# Varying a nanobody against an archaeal DUF424 protein

The target was a DUF424 domain-containing protein from Archaea: MALILKLHKTADSRKLVCVTDSDLLGKVFEDGSKQLDFSSAFYNGEEAGEDLIGKHVRSCYIAIFSGTEAVTLGLRLGAIEKENVLVVKGVPQGQCLVLNAVFR

The starting binder was a nanobody of 118 residues: EVQLVESGGGLVQPGRSLTLSCAASGFTFGIDISGWYRQAPGKQRELVAAIGYRQTGYADSVKGRFTISRDNAKNSIYLQMNSLRPEDTALYYCARFVETGGGYEFVWGQGTQVTVSS

The predicted pose of the binder on its target:
Amino acid sequence: MALILKLHKTADSRKLVCVTDSDLLGKVFEDGSKQLDFSSAFYNGEEAGEDLIGKHVRSCYIAIFSGTEAVTLGLRLGAIEKENVLVVKGVPQGQCLVLNAVFR
Amino acid sequence: EVQLVESGGGLVQPGRSLTLSCAASGFTFGIDISGWYRQAPGKQRELVAAIGYRQTGYADSVKGRFTISRDNAKNSIYLQMNSLRPEDTALYYCARFVETGGGYEFVWGQGTQVTVSS
């Protein structure tokens, strides 16, 4: 199991960070009201260590953590909170809005 | 194709309220991150309020006065703006994070004007 890091820029040039458990790539999970589609190129990036991921998360506008390992990291970094974790078919995803960095 | 339509702007007196709406045409999946931005003349576009799955956040200048909300049944987000001030005068844009076939991006609406003046 590895963590996959994908960096994006929004149209206003703000950094978005995707952190995804490697075993989720290529899979789709849905429960009728929500869908997590890891076959999307959005999640497909490069294996990265927790130190590099942490640096990007601290400087991003949005961070998205998908899977048990990624969400555990997001919680440990203080980027997401348990009540903000979505679960679809047993797969957790946490989303971090880094509003203080954006609004500074 | 997803298109965003903002509504609810107008001319109001200081201290009054407005509710902005942003409806998406089409059905979207996945990431539930959206926001309201504004741009005053001669200034850069700034994020005013954002909403994630269950998170909300606000610029310091609007905290306690503005509330963002979402109605998934109507595929819409809202900005309740109370105690409006002249400095809130701006063109307000909805932005939603949507899948576009080749990835995800923020999609912008055309904007709705809010003018706070006596």
């Amino acid at each position: 199991m590895a963590l996959i890091l994908k960096l994006h820029k929004t149209a206003d040039s703000r950094k978005l960070v995707c952190v995804t458990d490697s075993d989720l790539l290529g899979k789709v999970f849905e429960d009728g009201s929500k869908q997590l589609d890891f076959s999307s190129a959005f999640y497909n990036g490069e294996e990265a260590g927790e130190d590099l991921i942490g640096k990007h998360v601290r400087s991003c506008y949005i961070a998205i953590f998908s899977g048990t390992e990624a969400v555990t990291l997001g919680l440990r970094l203080g980027a997401i909170e348990k009540e903000n974790v979505l679960v679809v078919k047993g797969v957790p995803q946490g989303q971090c809005l880094v509003l203080n960095a954006v609004f500074r | 194709e997803v298109q965003l339509v903002e509504s609810g702007g107008g001319l109001v007196q200081p201290g009054r309220s407005l509710t902005l709406s942003c409806a998406a045409s089409g059905f979207t999946f996945g990431i539930d991150i959206s926001g309201w931005y504004r741009q005053a003349p001669g200034k850069q576009r700034e994020l005013v309020a954002a909403i994630g799955y269950r998170q909300t956040g606000y610029a310091d200048s609007v905290k306690g006065r503005f509330t963002i909300s979402r109605d998934n049944a109507k595929n819409s987000i809202y900005l309740q703006m109370n105690s409006l001030r002249p400095e809130d005068t701006a063109l307000y844009y909805c932005a939603r994070f949507v899948e576009t076939g080749g990835g995800y991006e923020f999609v912008w609406g055309q904007g709705t004007q809010v003018t706070v003046s006596s």

The structures and binding effects described here are a prediction model's presumably reasonable guesses, and none was measured. Numbering runs sequentially along each chain, not by an antibody scheme, and all changes were to the binder.

The nanobody began against a largely hydrophobic stretch of target strands and loops. In CDR1, Ile31 and Ile33 covered a patch including target Phe42, Ile62, Ile64 and Leu97, while Asp32 formed a salt bridge with target Lys34. In CDR2, Tyr53 lay on target Val85 and Leu86, and Gln55 on target Asn84 and Leu97. The CDR3 aromatics Phe97, Tyr104 and Phe106 spread over target Thr10, Leu16, Phe42 and their neighbours, and framework residues Tyr37, Leu47 and Trp108 extended the interface.

## Round 1: Gly52 and Tyr58

In the computational screen, asparagine in place of Gly52, together with proline in place of Tyr58, was predicted to weaken binding. Gly52 had only grazed target Gln95 and Leu97, and Tyr58 target Leu99 and Phe103, yet the variant could not be placed reliably. Either change might have strained the CDR2 backbone.

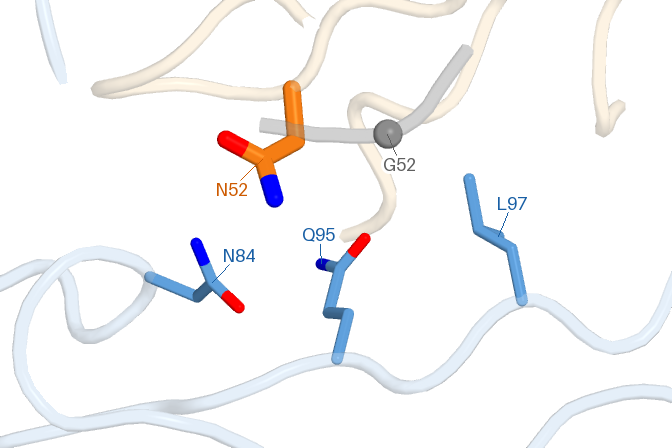
Asparagine (orange) in place of Gly52 (gray), with target Asn84, Gln95 and Leu97 in blue. The close-ups each come from a single predicted structure, whose polar contacts are dashed; the description keeps to bonds found in a majority of the models.

## Round 2: Asp32

Glycine in place of Asp32 was computed to be favorable, and this variant became the incumbent, the best design so far. The salt bridge to target Lys34 went, and glycine found no lasting partner. The binder shifted, its Ile31 leaving target Phe42 and Ile64 for target Leu86 and a backbone hydrogen bond to Gln95. Perhaps a more pliable loop was worth more than the charge pair.

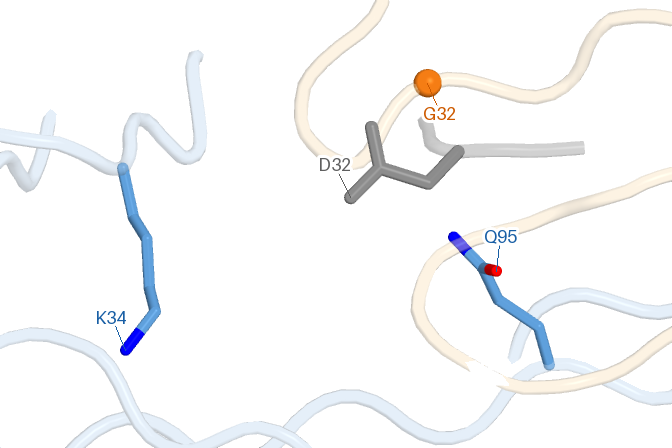
Glycine in place of Asp32, with target Lys34 and Gln95.

## Round 3: Ile31

Leucine in place of Ile31 seemed to diminish modelled affinity. The backbone bond to target Gln95 survived, but the side chain traded target Lys34, Gln35 and Leu86 for Phe42. Binder Ile33 also lost target Leu97, suggesting that the different branching unsettled neighbouring packing.

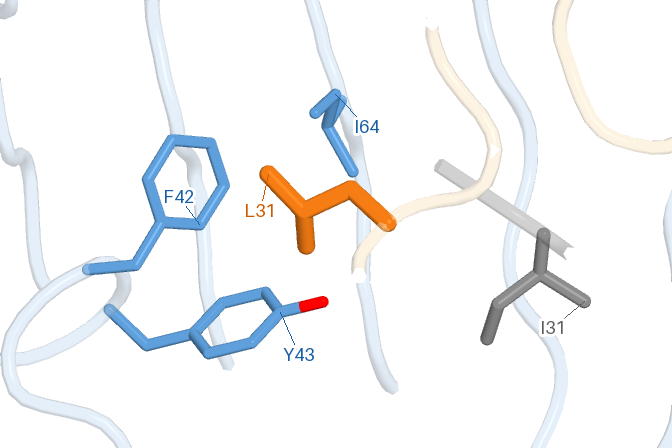
Leucine in place of Ile31, with target Phe42, Tyr43 and Ile64, and the old binder overlaid on the new pose.

## Round 4: Ile51

Leucine in place of Ile51 was predicted to leave binding about the same, and was not kept. Both side chains merely brushed target Leu97. Elsewhere, gains such as binder Ala50 on target Leu99 may have offset binder Phe97 parting from target Leu16.

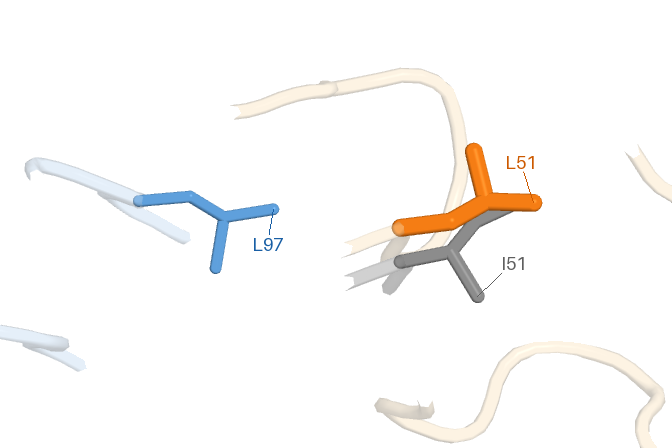
Leucine in place of Ile51, with target Leu97.

## Round 5: Glu99

Tyrosine in place of Glu99 had no clear computed effect, so the incumbent stood. Glutamate had rested against target Phe42, whereas the ring hardly reached target Tyr43. Contacts elsewhere came and went, apparently in balance.

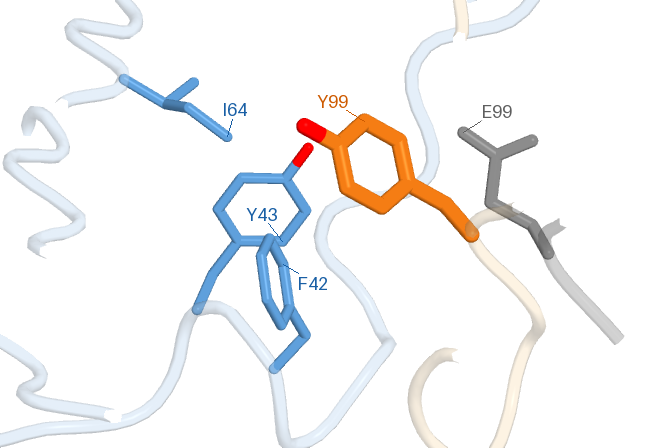
Tyrosine in place of Glu99, with target Phe42, Tyr43 and Ile64, and the old binder overlaid on the new pose.

## Round 6: Gln55

Tyrosine in place of Gln55 appeared to diminish predicted affinity sharply. Glutamine had lain against target Asn84 and hydrogen-bonded to the target backbone at Asn84 and Gln95. With tyrosine, no dependable binding arrangement emerged, possibly because the rigid ring was too large for the site.

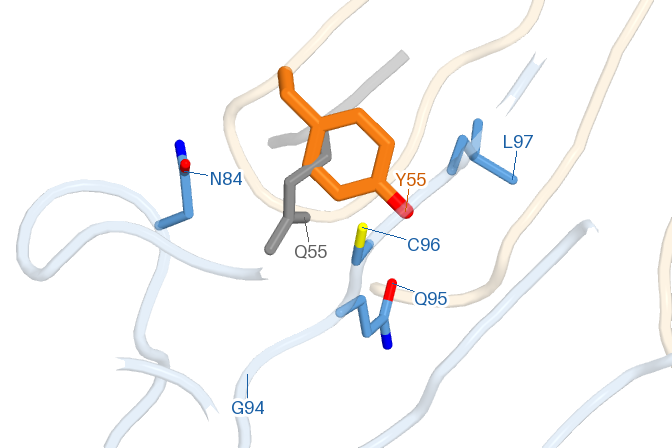
Tyrosine in place of Gln55, with target Asn84, Gln95 and Leu97.

## Round 7: Gly57

The screen predicted weaker binding with isoleucine in place of Gly57. Glycine had scarcely touched target Leu97 and Leu99, and isoleucine packed against both. These contacts do not explain the loss, though the backbone may have needed glycine's freedom.

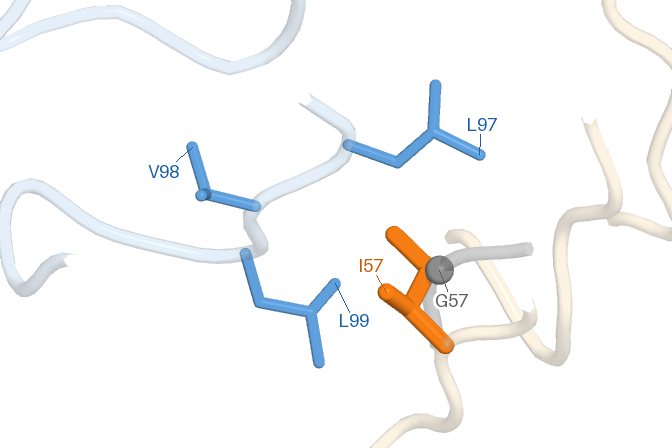
Isoleucine in place of Gly57, with target Leu97, Val98 and Leu99.

## Round 8: Gln55 and Thr56

Tyrosine in place of Gln55, paired with tryptophan in place of Thr56, was computed to be highly unfavorable. Thr56 had only skimmed target Leu97, and the variant had no trustworthy pose. Tyr55 alone had already fared badly, so the tryptophan offered no evident rescue, and its own effect remained unknown.

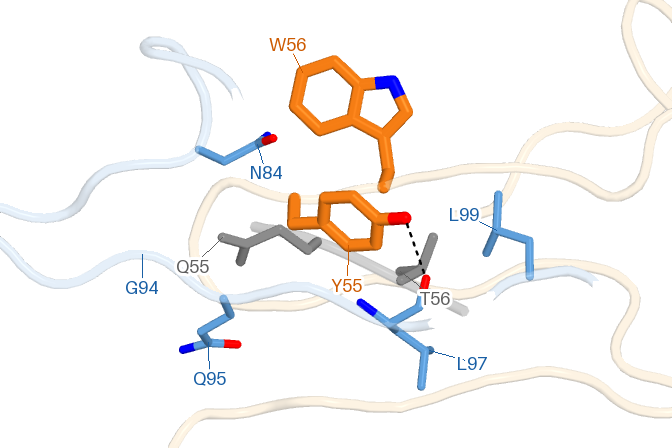
Tyrosine in place of Gln55 and tryptophan in place of Thr56, with target Asn84, Gln95, Leu97 and Leu99.

## Round 9: Gln55

Valine in place of Gln55 seemed to enhance modelled affinity greatly, and joined Gly32 in the incumbent. It gave up glutamine's hydrogen bonds but nestled against target Asn84, Gln95 and Leu97. Binder Tyr53 gained target Asn84 and Val85, and binder Ala50 gained target Leu99. A compact nonpolar group probably let CDR2 settle more snugly, which points to bulk as tyrosine's problem here.

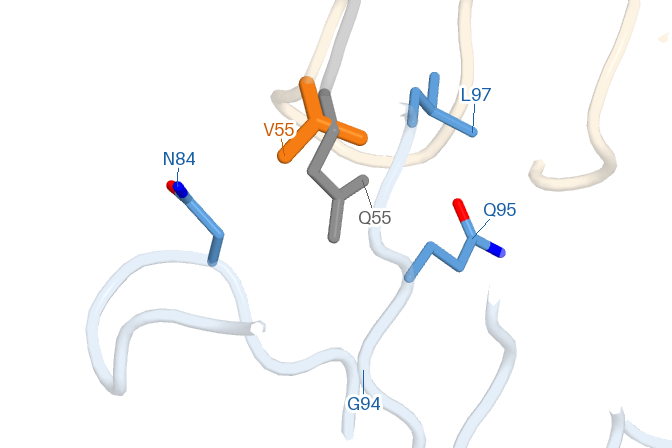
Valine in place of Gln55, with target Asn84, Gly94, Gln95 and Leu97.

## Round 10: Gly52

Leucine in place of Gly52 was predicted to weaken binding severely. It pressed on target Gln95 and Leu97, which glycine had only grazed, but the binder moved and its Ile33 lost target Ile64, Gln95 and Leu97. The added side chain likely acted as a wedge.

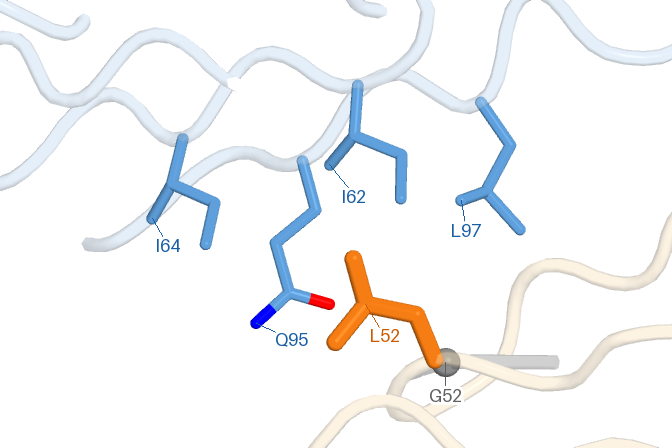
Leucine in place of Gly52, with target Ile62, Ile64, Gln95 and Leu97.

## Round 11: Ile51

Tyrosine in place of Ile51 came out strongly unfavorable in the prediction. The faint contact with target Leu97 vanished, the binder shifted, and its Thr100 left target Asp37. Since leucine had been tolerated, the larger ring may have disturbed the nanobody's own packing beneath CDR2.

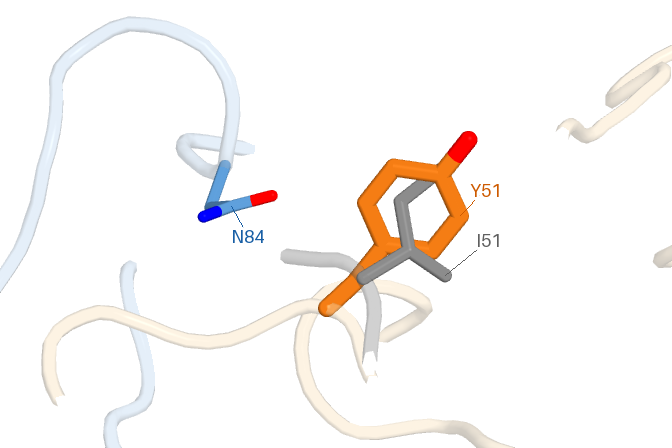
Tyrosine in place of Ile51, with target Asn84, and the old binder overlaid on the new pose.

## Round 12: Gly57

Tyrosine in place of Gly57 seemed to lower computed affinity. Like isoleucine, it reached target Leu97 and Leu99. However, binder Leu47 lost its backbone hydrogen bonds to target Asp12 and Tyr61, and binder Ala50 lost target Leu99. Both replacements suggested that filling this space cost more than it returned.

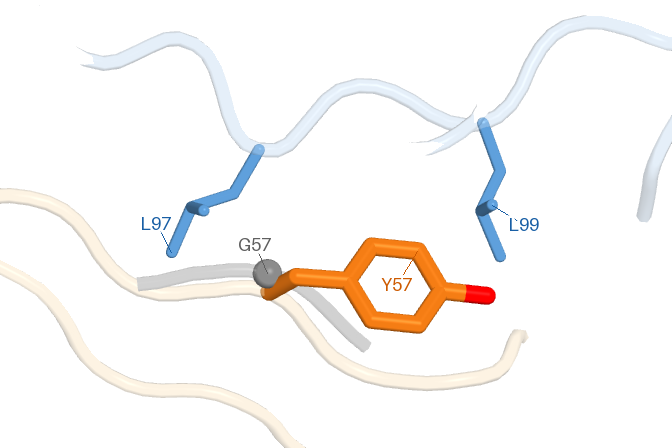
Tyrosine in place of Gly57, with target Leu97 and Leu99.

## Round 13: Ala50

In the screen, tyrosine in place of Ala50 was predicted to weaken binding greatly. Alanine's methyl group had sat against target Leu99, and with tyrosine the binder could not be positioned with confidence. There was probably too little room for a ring.

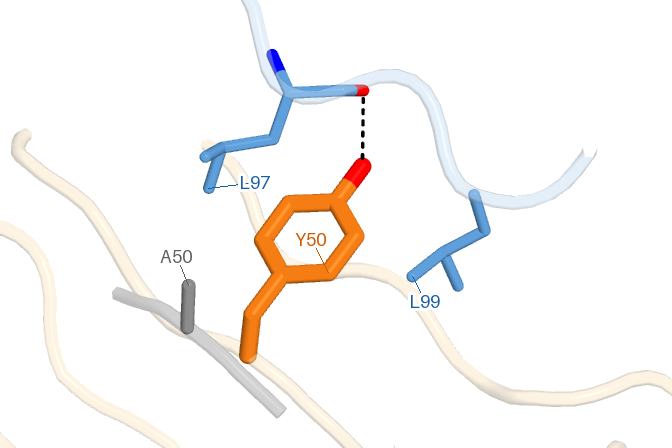
Tyrosine in place of Ala50, with target Leu97 and Leu99.

## Round 14: Tyr104

Phenylalanine in place of Tyr104 was computed to be roughly neutral, and was not carried forward. The ring kept target His8 and Phe42 and added Leu16, while binder Thr100 lost target Asp37. The hydroxyl therefore looked dispensable.

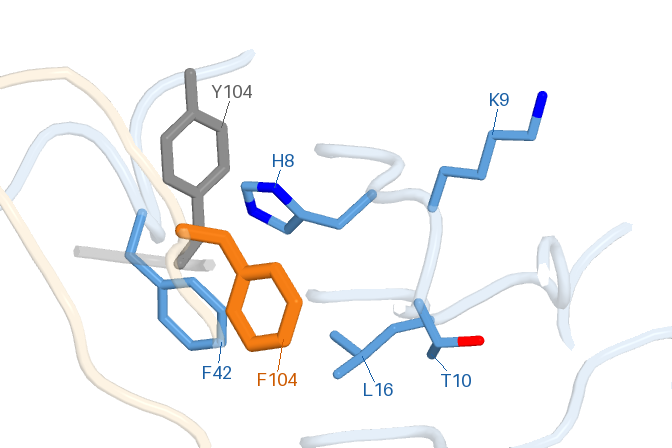
Phenylalanine in place of Tyr104, with target His8, Leu16 and Phe42.

## Round 15: Tyr53

Methionine in place of Tyr53 appeared to cut predicted affinity steeply. It retained target Leu86 and the backbone bond to target Gln95, and now packed on that glutamine too, but released target Asn84 and Val85. Binder Arg54 picked up contacts nearby, while binder Leu47 and Ala50 lost some. A flexible chain apparently could not stand in for the broad aromatic face.

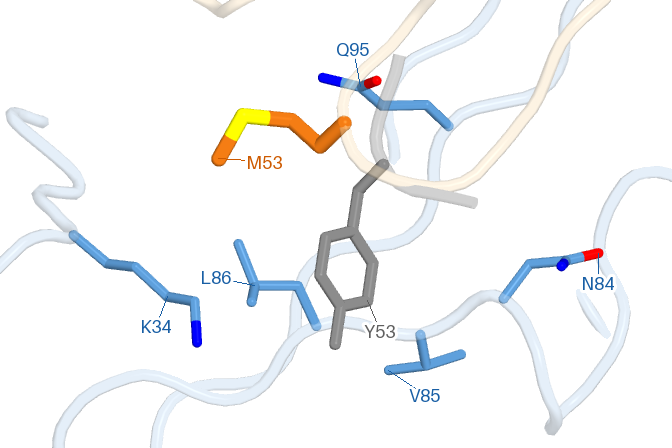
Methionine in place of Tyr53, with target Asn84, Val85, Leu86 and Gln95.

## Round 16: Tyr104

Leucine in place of Tyr104 was predicted to strengthen binding, and entered the incumbent alongside Gly32 and Val55. It touched target His8 and Phe42 just as tyrosine had, so its own contacts did not explain the gain. Binder Ile31 and Glu99 now met target Phe42, although binder Ile33 lost target Ile64 and Leu97. Being smaller than either ring, leucine may have let the loops close around that phenylalanine.

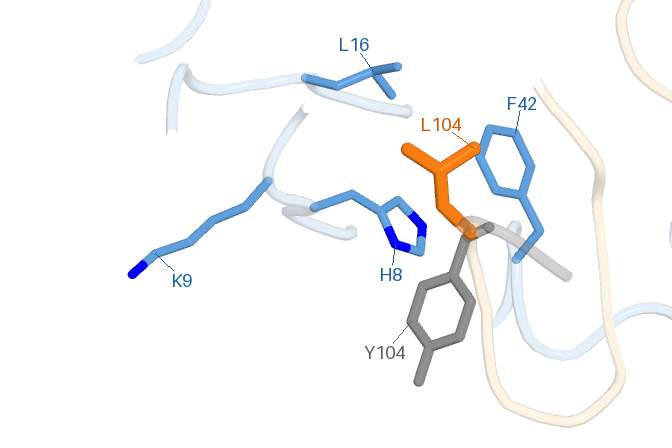
Leucine in place of Tyr104, with target His8, Leu16 and Phe42.

## Round 17: Phe106

Glutamate in place of Phe106 was computed to be unfavorable. It stayed against target Ala11 and hydrogen-bonded to its backbone, but gave up target Thr10, and binder Tyr37 came off target Ala11 and Asp12. The new bond presumably could not repay the lost ring packing and the cost of partly burying a charge.

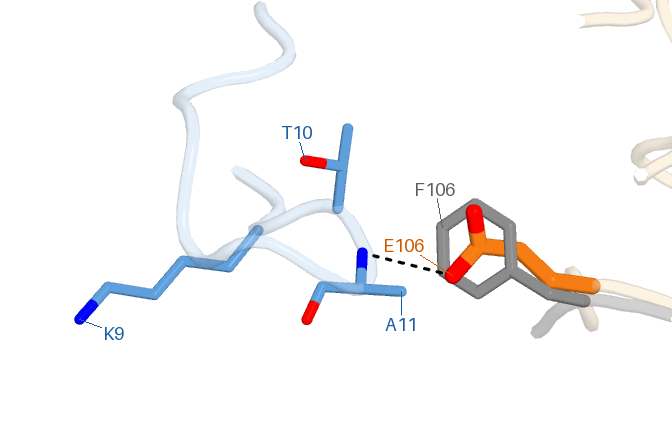
Glutamate in place of Phe106, with target Lys9, Thr10 and Ala11.

## Round 18: Gly103 and Phe106

Glutamate in place of Gly103, together with tyrosine in place of Phe106, seemed to enhance modelled affinity, and both were kept. Glu103, like glycine, only brushed target His8 and Phe42. Tyr106 preserved the ring's contacts with target Thr10 and Ala11 and added a hydrogen bond to the latter's backbone. Binder Glu99 gained a bond to target Ser40, while binder Ile31 lost its bond to target Gln95. Combining packing with a hydrogen bond was a plausible benefit, but neither change was tested alone.

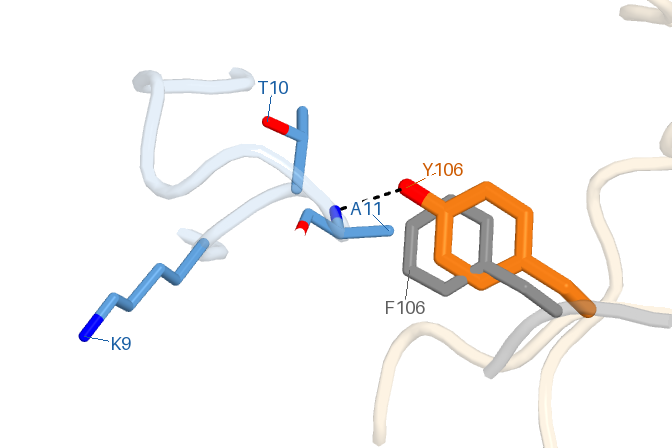
Tyrosine in place of Phe106, with target Lys9, Thr10 and Ala11.

## What this target wants from a binder

The best design overall carried Gly32, Val55, Glu103, Leu104 and Tyr106. Its interface was modelled with confidence, and it was predicted to bind far better than the start.

Its sequence was: EVQLVESGGGLVQPGRSLTLSCAASGFTFGIGISGWYRQAPGKQRELVAAIGYRVTGYADSVKGRFTISRDNAKNSIYLQMNSLRPEDTALYYCARFVETGGELEYVWGQGTQVTVSS

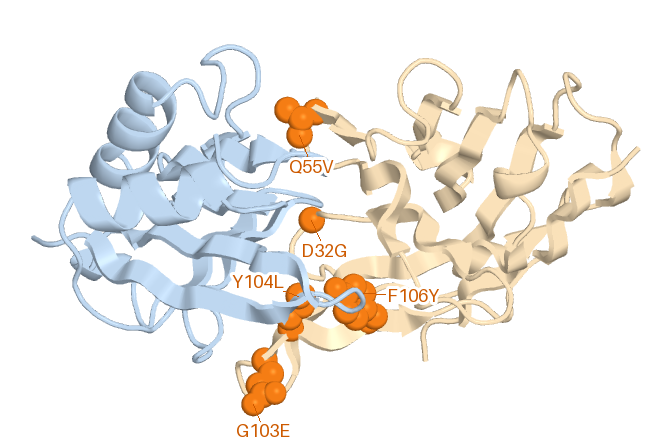
The final complex, with the target pale blue, the binder pale orange, and side chains that differ from the start as orange spheres.

The predictions favored a close-fitting CDR2 over target Asn84 to Leu86, Gln95, Leu97 and Leu99. That meant an aromatic ring at binder position 53, compact valine at 55, alanine at 50, glycine at 52 and 57, and an aliphatic residue at 51. In CDR1 they favored glycine at 32, between isoleucines that finally lay on target Phe42, Ile64 and Gln95.

In CDR3 they preferred leucine to either ring tried at 104, facing target His8, Thr10, Leu16 and Phe42, with binder Phe97 on target Leu16 and Ile62. Position 106 suited an aromatic over target Thr10 and Ala11, with tyrosine doing best in the company of binder Glu103. Framework Tyr37, Leu47 and Trp108 bordered the target's Ala11 and Asp12 loop but were never varied.

The predictions argued against bulky side chains at binder positions 50, 52 and 57, tyrosine at 51 or 55, leucine at 31, methionine at 53 and glutamate at 106. They also rewarded giving up a salt bridge at 32 and hydrogen bonds at 55, so the fit of the whole interface appeared to matter more than any single polar contact.